The target is the bacterial large ribosomal subunit protein bL21: MYAIIKTGGKQYRVEENAIIEIEQLSAGKGDEVRLDVMLLGTDEGVKIGTPLVQGAQVIGKVLDHFRGEKINGFTYKSKKNIQRHFGHRQSLSRVKIEKIEVGK

The starting binder is a nanobody: DVQLVESGGGLVQAGGSLRLSCAASGFTFSFNNMYWGRQAPGKGREWVSGIDPDGDDTAYASSVKGRFTISRDNAKNTLYLQMNNLKPEDTALYYCAKKVYYVTAGGTEEEYVYWGQGTQVTVSS

In silico complex, binder last:
């Protein structure tokens, strides 16, 4: 069983016990996070949210916060980037997926 | 459903000790940070102490540091607060708490705090 979640403008396919690296959350290390489910994949088929799958949530635990790899070049070009000549590092949270809860 | 049930409050003389307990159910206790808060008469609720899932990292409000000790027993799903050298200003309703962060698909984060009913601690002069 898997779920599709969206956070920080990106979608993530997750399963129980997976570890994902997402845009940094305000939740602290060890706090529980609950994420809305856009799509739920089961052995019985796929449930597609409109936009969310009602009654479904992904439950995770924040493991830590960190800064990601420096991102340069292709995906980001602007006048300001050229003028500053700095790379930008994304602040990230590492989240362990503990459970995918399905509806009532 | 998340349930948090505090116990161990009571009336105690200044300088005395109490040990509070919080029985937790409806979630994976050993997975979560746990917190104590309190509300004194006529005041807002304030954080008192917090502890990480393994019990290795603890934090205390400055007003209780050195006198209060937070601990947990993950096998019993129970959170504790040992309160020593109690002062009249510690008089409050004490709450066990769990934080949950809801992250919407739109990128909004909402903090919810699950509170217990509380247990009254009254410290007499």
């Amino acid at each position: 069983m898997y779920a599709i979640i969206k956070t920080g403008g990106k979608q993530y396919r997750v399963e129980e016990n997976a570890i994902i690296e997402i845009e940094q959350l305000s939740a602290g290390k060890g706090d529980e996070v609950r994420l809305d489910v856009m799509l739920l994949g089961t052995d019985e088929g796929v449930k597609i949210g409109t936009p969310l799958v009602q009654g479904a949530q992904v439950i995770g635990k924040v493991l830590d916060h960190f800064r990601g790899e420096k991102i340069n070049g292709f995906t980001y070009k602007s006048k300001k980037n050229i003028q500053r000549h700095f790379g930008h590092r994304q602040s990230l949270s590492r989240v362990k997926i503990e459970k995918i809860e399905v509806g009532k | 459903d998340v349930q948090l049930v505090e116990s161990g409050g009571g009336l105690v003389q200044a300088g005395g000790s109490l040990r509070l307990s919080c029985a937790a159910s409806g979630f994976t206790f050993s997975f979560n940070n746990m917190y104590w808060g309190r509300q004194a008469p006529g005041k807002g609720r304030e954080w008192v102490s917090g502890i990480d899932p393994d019990g290795d990292d603890t934090a205390y409000a400055s007003s209780v540091k050195g006198r209060f000790t937070i601990s947990r027993d993950n096998a019993k799903n129970t959170l504790y607060l040992q309160m020593n050298n109690l002062k009249p200003e510690d008089t409050a309703l004490y709450y066990c708490a769990k934080k949950v962060y809801y992250v919407t698909a739109g990128g909004t984060e909402e903090e919810y705090v699950y509170w217990g009913q509380g247990t009254q601690v009254t410290v007499s002069s």

The site spans the target's Leu25 to Asp36, a loop running into a strand, plus nearby Lys61 and Glu98. The nanobody's CDR3 loop pairs with that strand backbone to backbone, while CDR1 sits by target Gly30 and Asp31. All structures and outcomes here are model predictions, not laboratory measurements. Numbering is sequential along each chain, and each trial mutates the best nanobody design so far.

Trial 1 changes proline 53 to lysine in CDR2 and tyrosine 101 to arginine in CDR3. The proline rests on target Gly30; the tyrosine lies against target Ala27 and Asp31 and pairs with the strand. Predicted affinity falls. The variant cannot be placed reliably, so contacts cannot explain the loss.

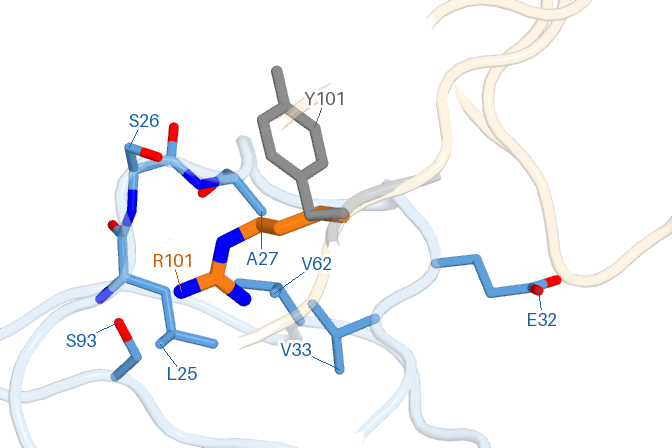
Tyrosine 101 to arginine, overlaid on the earlier pose, with the old side chain gray, the new one orange and target residues including Ala27 and Glu32 blue. Each close-up shows one of several predicted models, with close polar atoms joined by dashes; the text follows the consensus of the predictions, so the two can differ.

Trial 2 takes valine 100 to tyrosine and threonine 104 to tryptophan, both in CDR3. The valine sits against target Glu32 and Arg34, while the threonine grazes target Lys6 and Asp36. The pair is computed to be unfavorable. No dependable pose emerges, so crowding by the larger rings is only a guess.

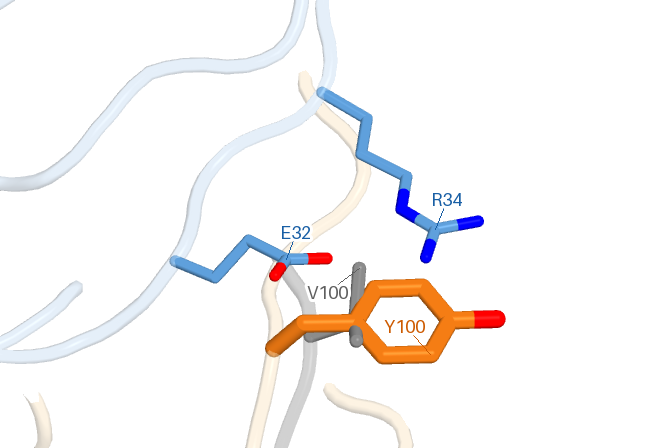
Valine 100 to tyrosine, beside target Glu32 and Arg34.

Trial 3 mutates phenylalanine 31 to asparagine in CDR1, where the ring leans on target Lys61 and Glu98. Predicted affinity rises, and the mutation is kept. Asparagine only brushes those residues and target Gly30, suggesting that a small polar group suits this charged patch better than a hydrophobic ring.

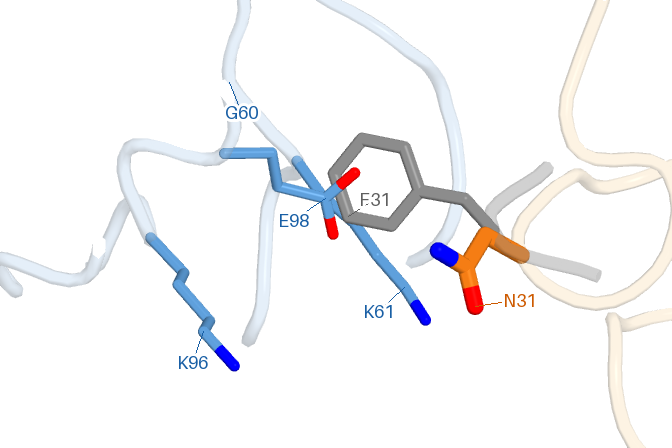
Phenylalanine 31 to asparagine, near target Lys61 and Glu98.

Trial 4 combines asparagine 32 to phenylalanine with threonine 104 to lysine. Both old residues make only glancing contact, the asparagine with target Gly30 and Glu32, the threonine with target Lys6 and Asp36. The variant is predicted to bind much more tightly, and both mutations carry forward. The new ring settles against target Glu32 and Lys61, plausibly along their hydrocarbon stems. The lysine remains peripheral, making the ring the likelier contributor, though this trial does not separate them.

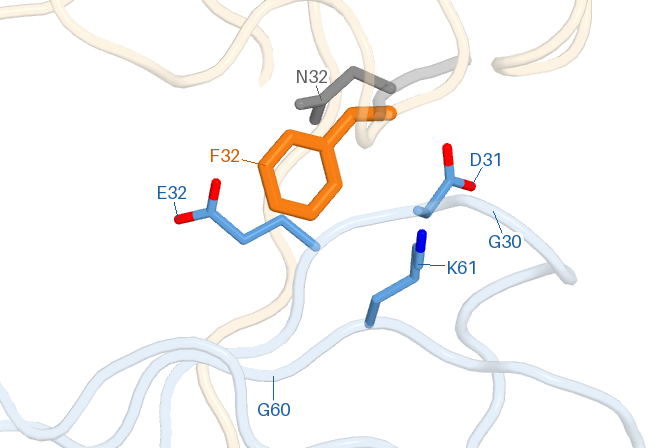
Asparagine 32 to phenylalanine, with target Glu32 and Lys61.

Trial 5 changes tyrosine 101 to arginine and valine 103 to isoleucine. The tyrosine covers target Ala27 and Asp31, and the valine meets target Leu25 and Leu35. Predicted affinity falls sharply. Strand pairing survives and isoleucine retains both leucines, but arginine trades target Asp31 for Ser26, against which the binder's Glu109 no longer packs. Losing the flat aromatic surface may be the main cost.

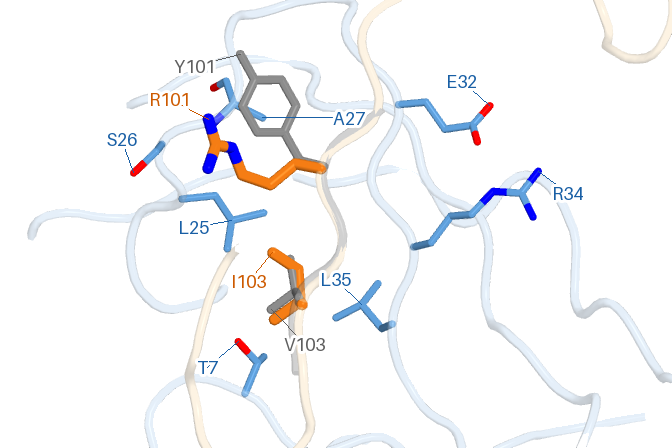
Tyrosine 101 to arginine and valine 103 to isoleucine, with target Leu25, Ser26, Ala27 and Leu35.

Trial 6 takes asparagine 31 to tyrosine and phenylalanine 32 to asparagine. The old asparagine skims target Gly30, Lys61 and Glu98, and the phenylalanine presses on target Glu32 and Lys61. This design ranks far lower. Tyrosine packs against target Lys61 and Glu98 and hydrogen bonds to that lysine through its backbone, but binder position 32 nearly loses contact. A ring at 31 apparently cannot replace one at 32.

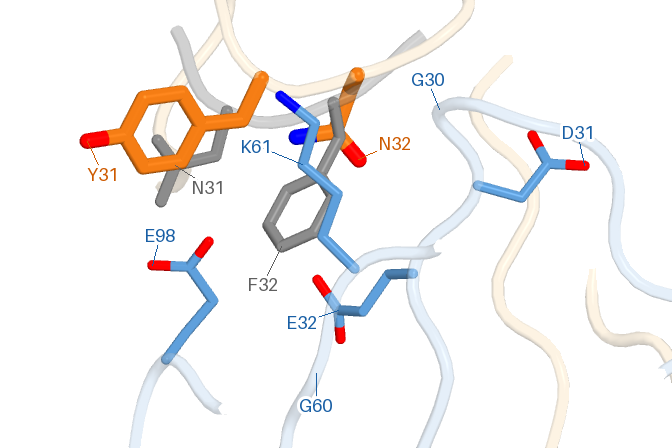
Asparagine 31 to tyrosine and phenylalanine 32 to asparagine, with target Glu32, Lys61 and Glu98.

Trial 7 mutates lysine 104 to glycine and alanine 105 to glycine. Both lightly touch target Lys6 and Asp36, and the alanine also grazes target Leu52. Predicted affinity is about unchanged, and neither mutation is kept. New hydrogen bonds link binder Gly105 to the backbone of target Gly8, and binder Glu109 to that of target Ala27. Added flexibility may offset them.

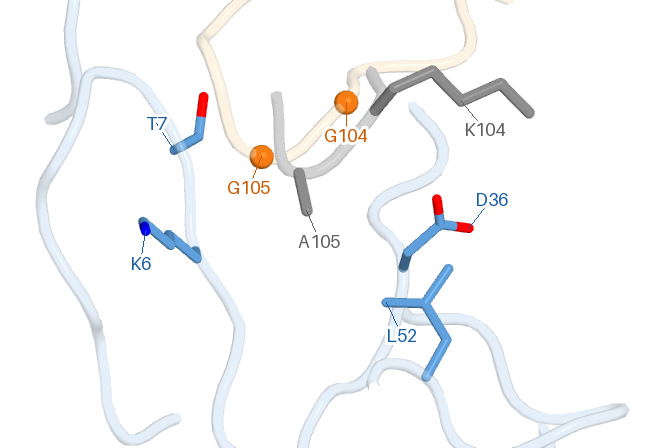
Lysine 104 to glycine and alanine 105 to glycine, near target Lys6, Asp36 and Leu52.

Trial 8 changes valine 100 to lysine, at the contact with target Glu32 and Arg34. The mutation is computed to be strongly unfavorable. Lysine still lies against both, but brings its positive charge close to the arginine. Repulsion probably outweighs any attraction to the glutamate.

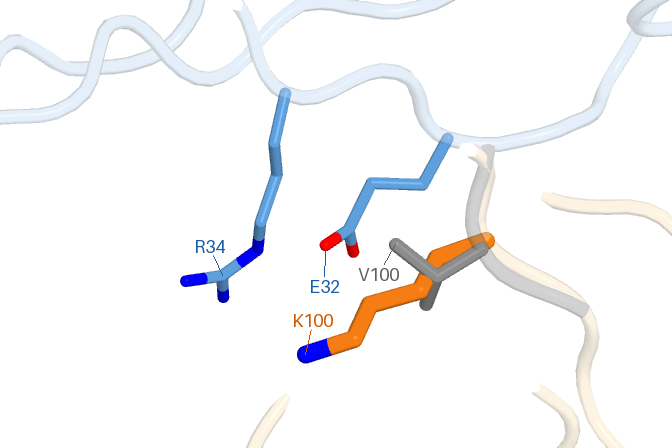
Valine 100 to lysine, beside target Glu32 and Arg34.

Trial 9 pairs lysine 99 to leucine with tyrosine 102 to lysine in CDR3. The old lysine scarcely reaches target Asp31 and Glu32, while the tyrosine rests on target Arg34. The variant is predicted to bind more weakly. Leucine is similarly detached, and the new lysine only skims target Arg34 and Asp36. Losing a ring against the arginine is a plausible cause, as is removing a positive charge near the acidic pair.

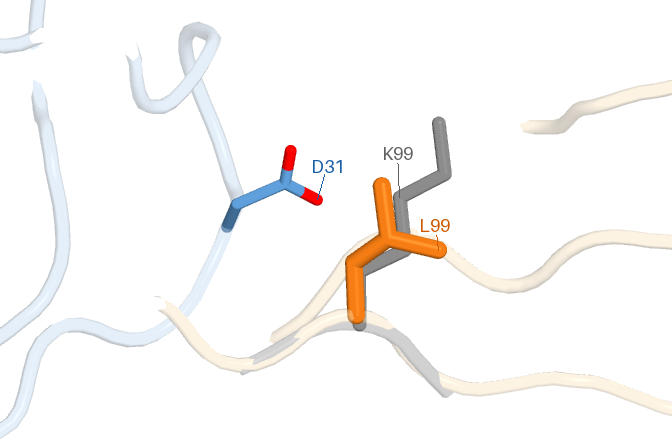
Lysine 99 to leucine, near target Asp31.

Trial 10 takes proline 53 to alanine and valine 103 to isoleucine. The proline contacts target Gly30, and the valine target Leu25 and Leu35. The design ranks about level, so the best design so far stands. Alanine leaves the glycine and just grazes target Lys61, while isoleucine preserves the valine's contacts. Both seem tolerated, unless their effects cancel.

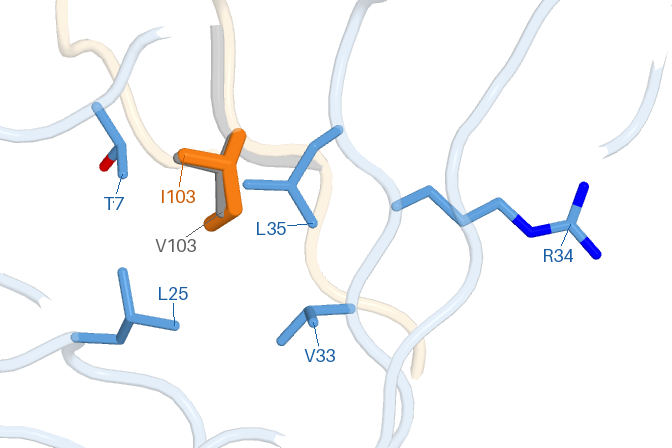
Valine 103 to isoleucine, with target Leu25 and Leu35.

Trial 11 changes asparagine 33 to aspartate and valine 100 to glycine. The asparagine, in CDR1, hydrogen bonds to target Asp31 and the backbone of target Lys29 and Gly30; the valine touches target Glu32 and Arg34. Predicted affinity falls steeply. Without a trustworthy pose the cause is uncertain, but aspartate would face another acid, and glycine would remove packing.

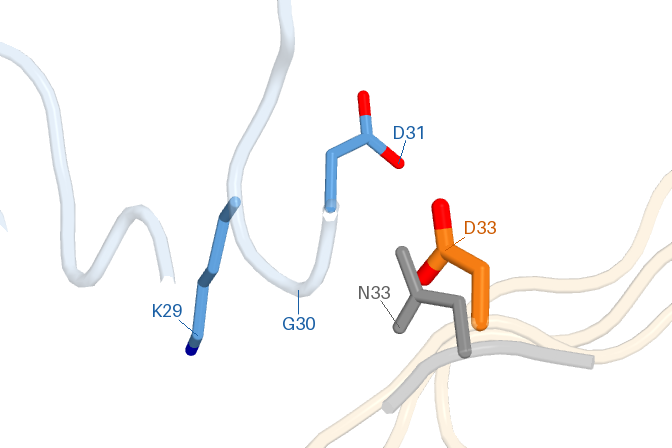
Asparagine 33 to aspartate, by target Lys29, Gly30 and Asp31.

Trial 12 combines proline 53 to arginine, at the contact with target Gly30, and valine 103 to isoleucine, against target Leu25 and Leu35. The combination ranks much lower. Isoleucine holds the same contacts, while arginine approaches the positive charge of target Lys61. Trial 10 differs only in having alanine at 53, so the arginine is implicated, probably through repulsion.

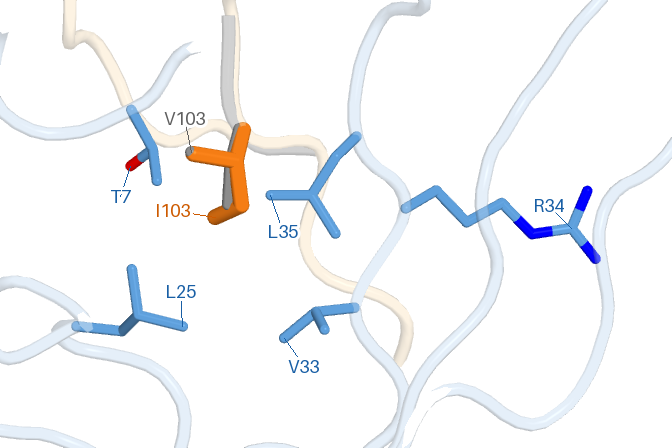
Valine 103 to isoleucine, among target Leu25, Val33 and Leu35.

Trial 13 mutates tyrosine 35 to arginine and lysine 104 to serine. The tyrosine, in CDR1, hydrogen bonds to target Asp31, and the lysine brushes target Lys6 and Asp36. This variant is predicted to bind more tightly and becomes the best design so far. Arginine forms a salt bridge with target Asp31, while serine stays at the margin. Binder Phe32 also gains contact with that aspartate, and binder Glu109 bonds to the backbone of target Ala27. The charge pairing is a likely explanation, though it is not tested alone.

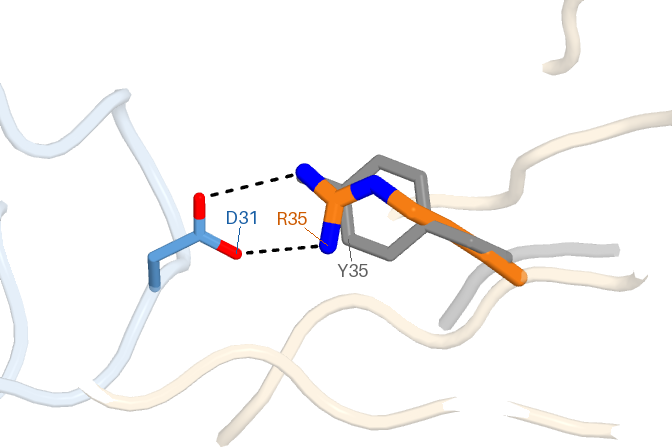
Tyrosine 35 to arginine, beside target Asp31.

Trial 14 takes phenylalanine 32 to histidine and valine 103 to isoleucine. The phenylalanine now spans target Asp31, Glu32 and Lys61, and the valine meets target Leu25 and Leu35. The pair is computed to be highly unfavorable. Histidine hydrogen bonds to target Glu98 but packs only against target Glu32, while isoleucine adds target Val33. Since isoleucine seemed tolerated earlier, suspicion falls on the smaller, more polar ring.

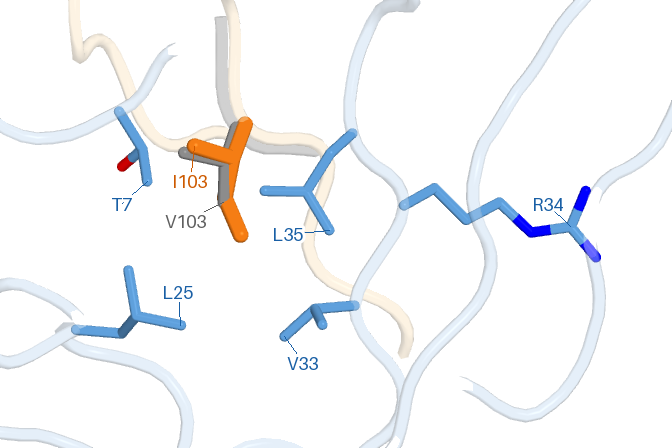
Valine 103 to isoleucine, alongside target Leu25, Val33 and Leu35.

Trial 15 changes asparagine 31 to glycine and arginine 35 to proline. By now the asparagine hydrogen bonds to target Glu98 and, through its backbone, to target Lys61; the arginine pairs with target Asp31. Predicted affinity falls a long way. Of those links, only the backbone bond remains. Losing the others probably matters, and proline may also distort the nanobody's backbone.

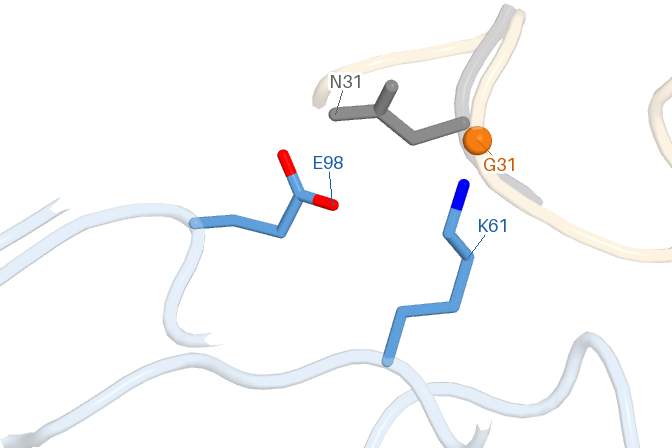
Asparagine 31 to glycine, near target Lys61 and Glu98.

Trial 16 pairs phenylalanine 32 to glutamate with tyrosine 102 to phenylalanine. The first ring lies across target Asp31, Glu32 and Lys61, the second against target Arg34. The variant is predicted to bind far more weakly. Its placement is unresolved, but putting an acid beside two target acids looks more disruptive than removing a hydroxyl.

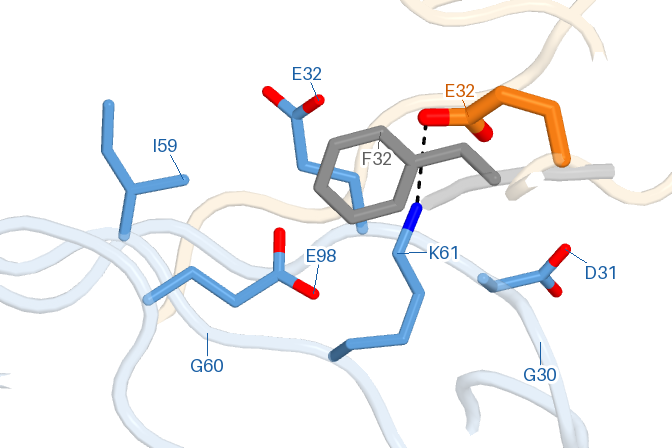
Phenylalanine 32 to glutamate, with target Asp31, Glu32 and Lys61.

Trial 17 mutates glutamate 109 to leucine in CDR3. The glutamate rests against target Leu25 and Ser26, hydrogen bonding to the serine's side chain and the backbone of target Ser26 and Ala27. The design ranks lower. Leucine keeps only the contact with target Leu25, suggesting that this loop needs a hydrogen bond acceptor more than a hydrophobic neighbor.

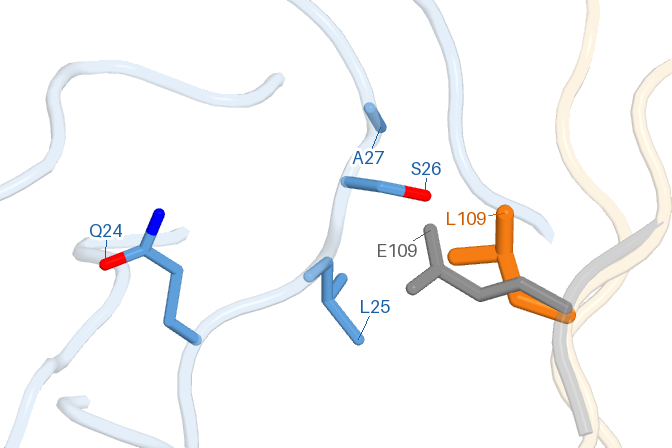
Glutamate 109 to leucine, by target Leu25, Ser26 and Ala27.

Trial 18 changes valine 103 to phenylalanine, where the binder meets target Leu25 and Leu35. Predicted affinity falls. The ring adds contacts with target Ala27 and Val33, but binder Glu109 loses its packing and its bond to the backbone of target Ser26. The extra bulk seems to displace a useful neighbor.

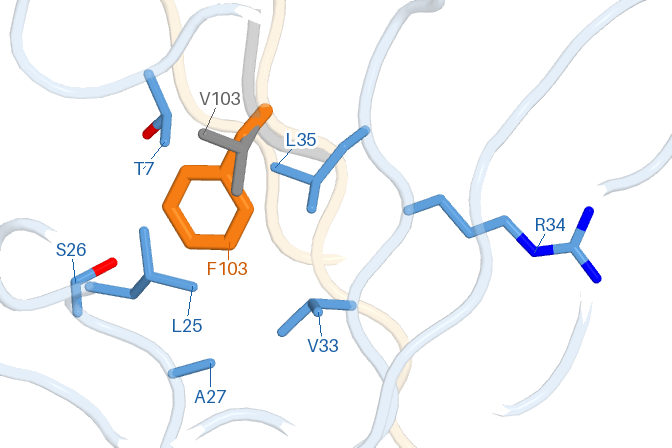
Valine 103 to phenylalanine, among target Leu25, Ala27, Val33 and Leu35.

Trial 19 takes phenylalanine 32 to methionine, replacing the ring over target Asp31, Glu32 and Lys61. The mutation is computed to be very unfavorable. Methionine packs only against target Glu32. Hydrophobicity alone appears insufficient here, and the broad, rigid ring probably matters.

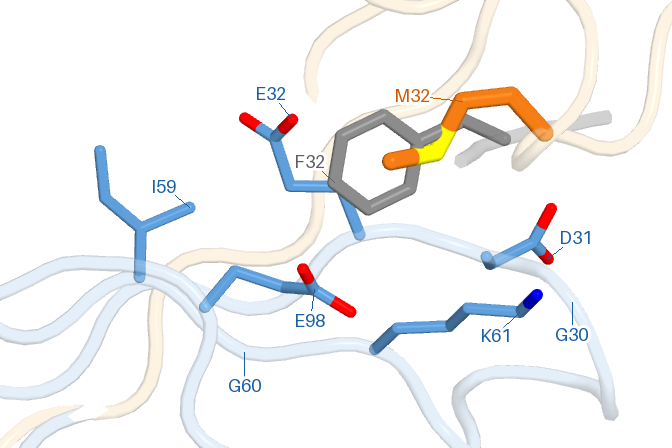
Phenylalanine 32 to methionine, with target Asp31, Glu32 and Lys61.

The best design overall comes from trial 13: DVQLVESGGGLVQAGGSLRLSCAASGFTFSNFNMRWGRQAPGKGREWVSGIDPDGDDTAYASSVKGRFTISRDNAKNTLYLQMNNLKPEDTALYYCAKKVYYVSAGGTEEEYVYWGQGTQVTVSS

It carries phenylalanine 31 to asparagine, asparagine 32 to phenylalanine, tyrosine 35 to arginine and threonine 104 to serine. It ranks far higher than the start, and its interface is predicted with confidence.

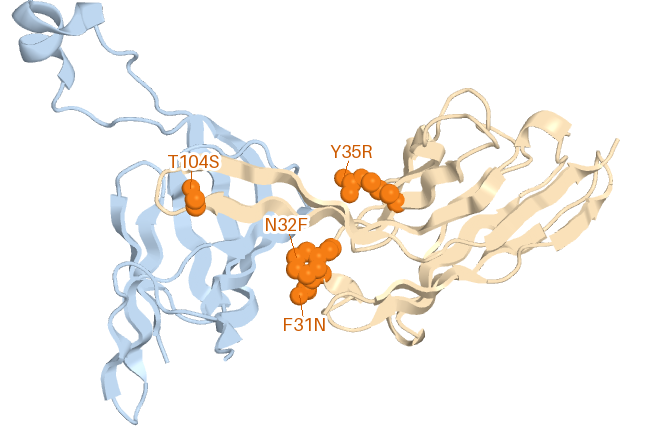
The final complex, with the target pale blue, the binder pale orange and side chains that differ from the start as orange spheres.

Against this target, the predictions favor a binder that pairs CDR3 with the target's strand and surrounds the acidic target residues Asp31 and Glu32. In CDR1, that means phenylalanine at 32, polar asparagines at 31 and 33, and probably arginine at 35. In CDR3, they favor compact hydrophobic residues at 100 and 103, a hydrogen-bonding glutamate at 109 and, on evidence from paired mutations, tyrosines at 101 and 102. Binder Lys98 forms a salt bridge with target Glu32 but is untested, and binder position 104 seems permissive.

The predictions argue against positive charge at binder positions 53 and 100, near target Lys61 and Arg34, and less directly against acids at binder positions 32 and 33. They also disfavor a bulky ring at 103, a hydrophobic replacement at 109 and, most consistently, giving up the phenylalanine at 32.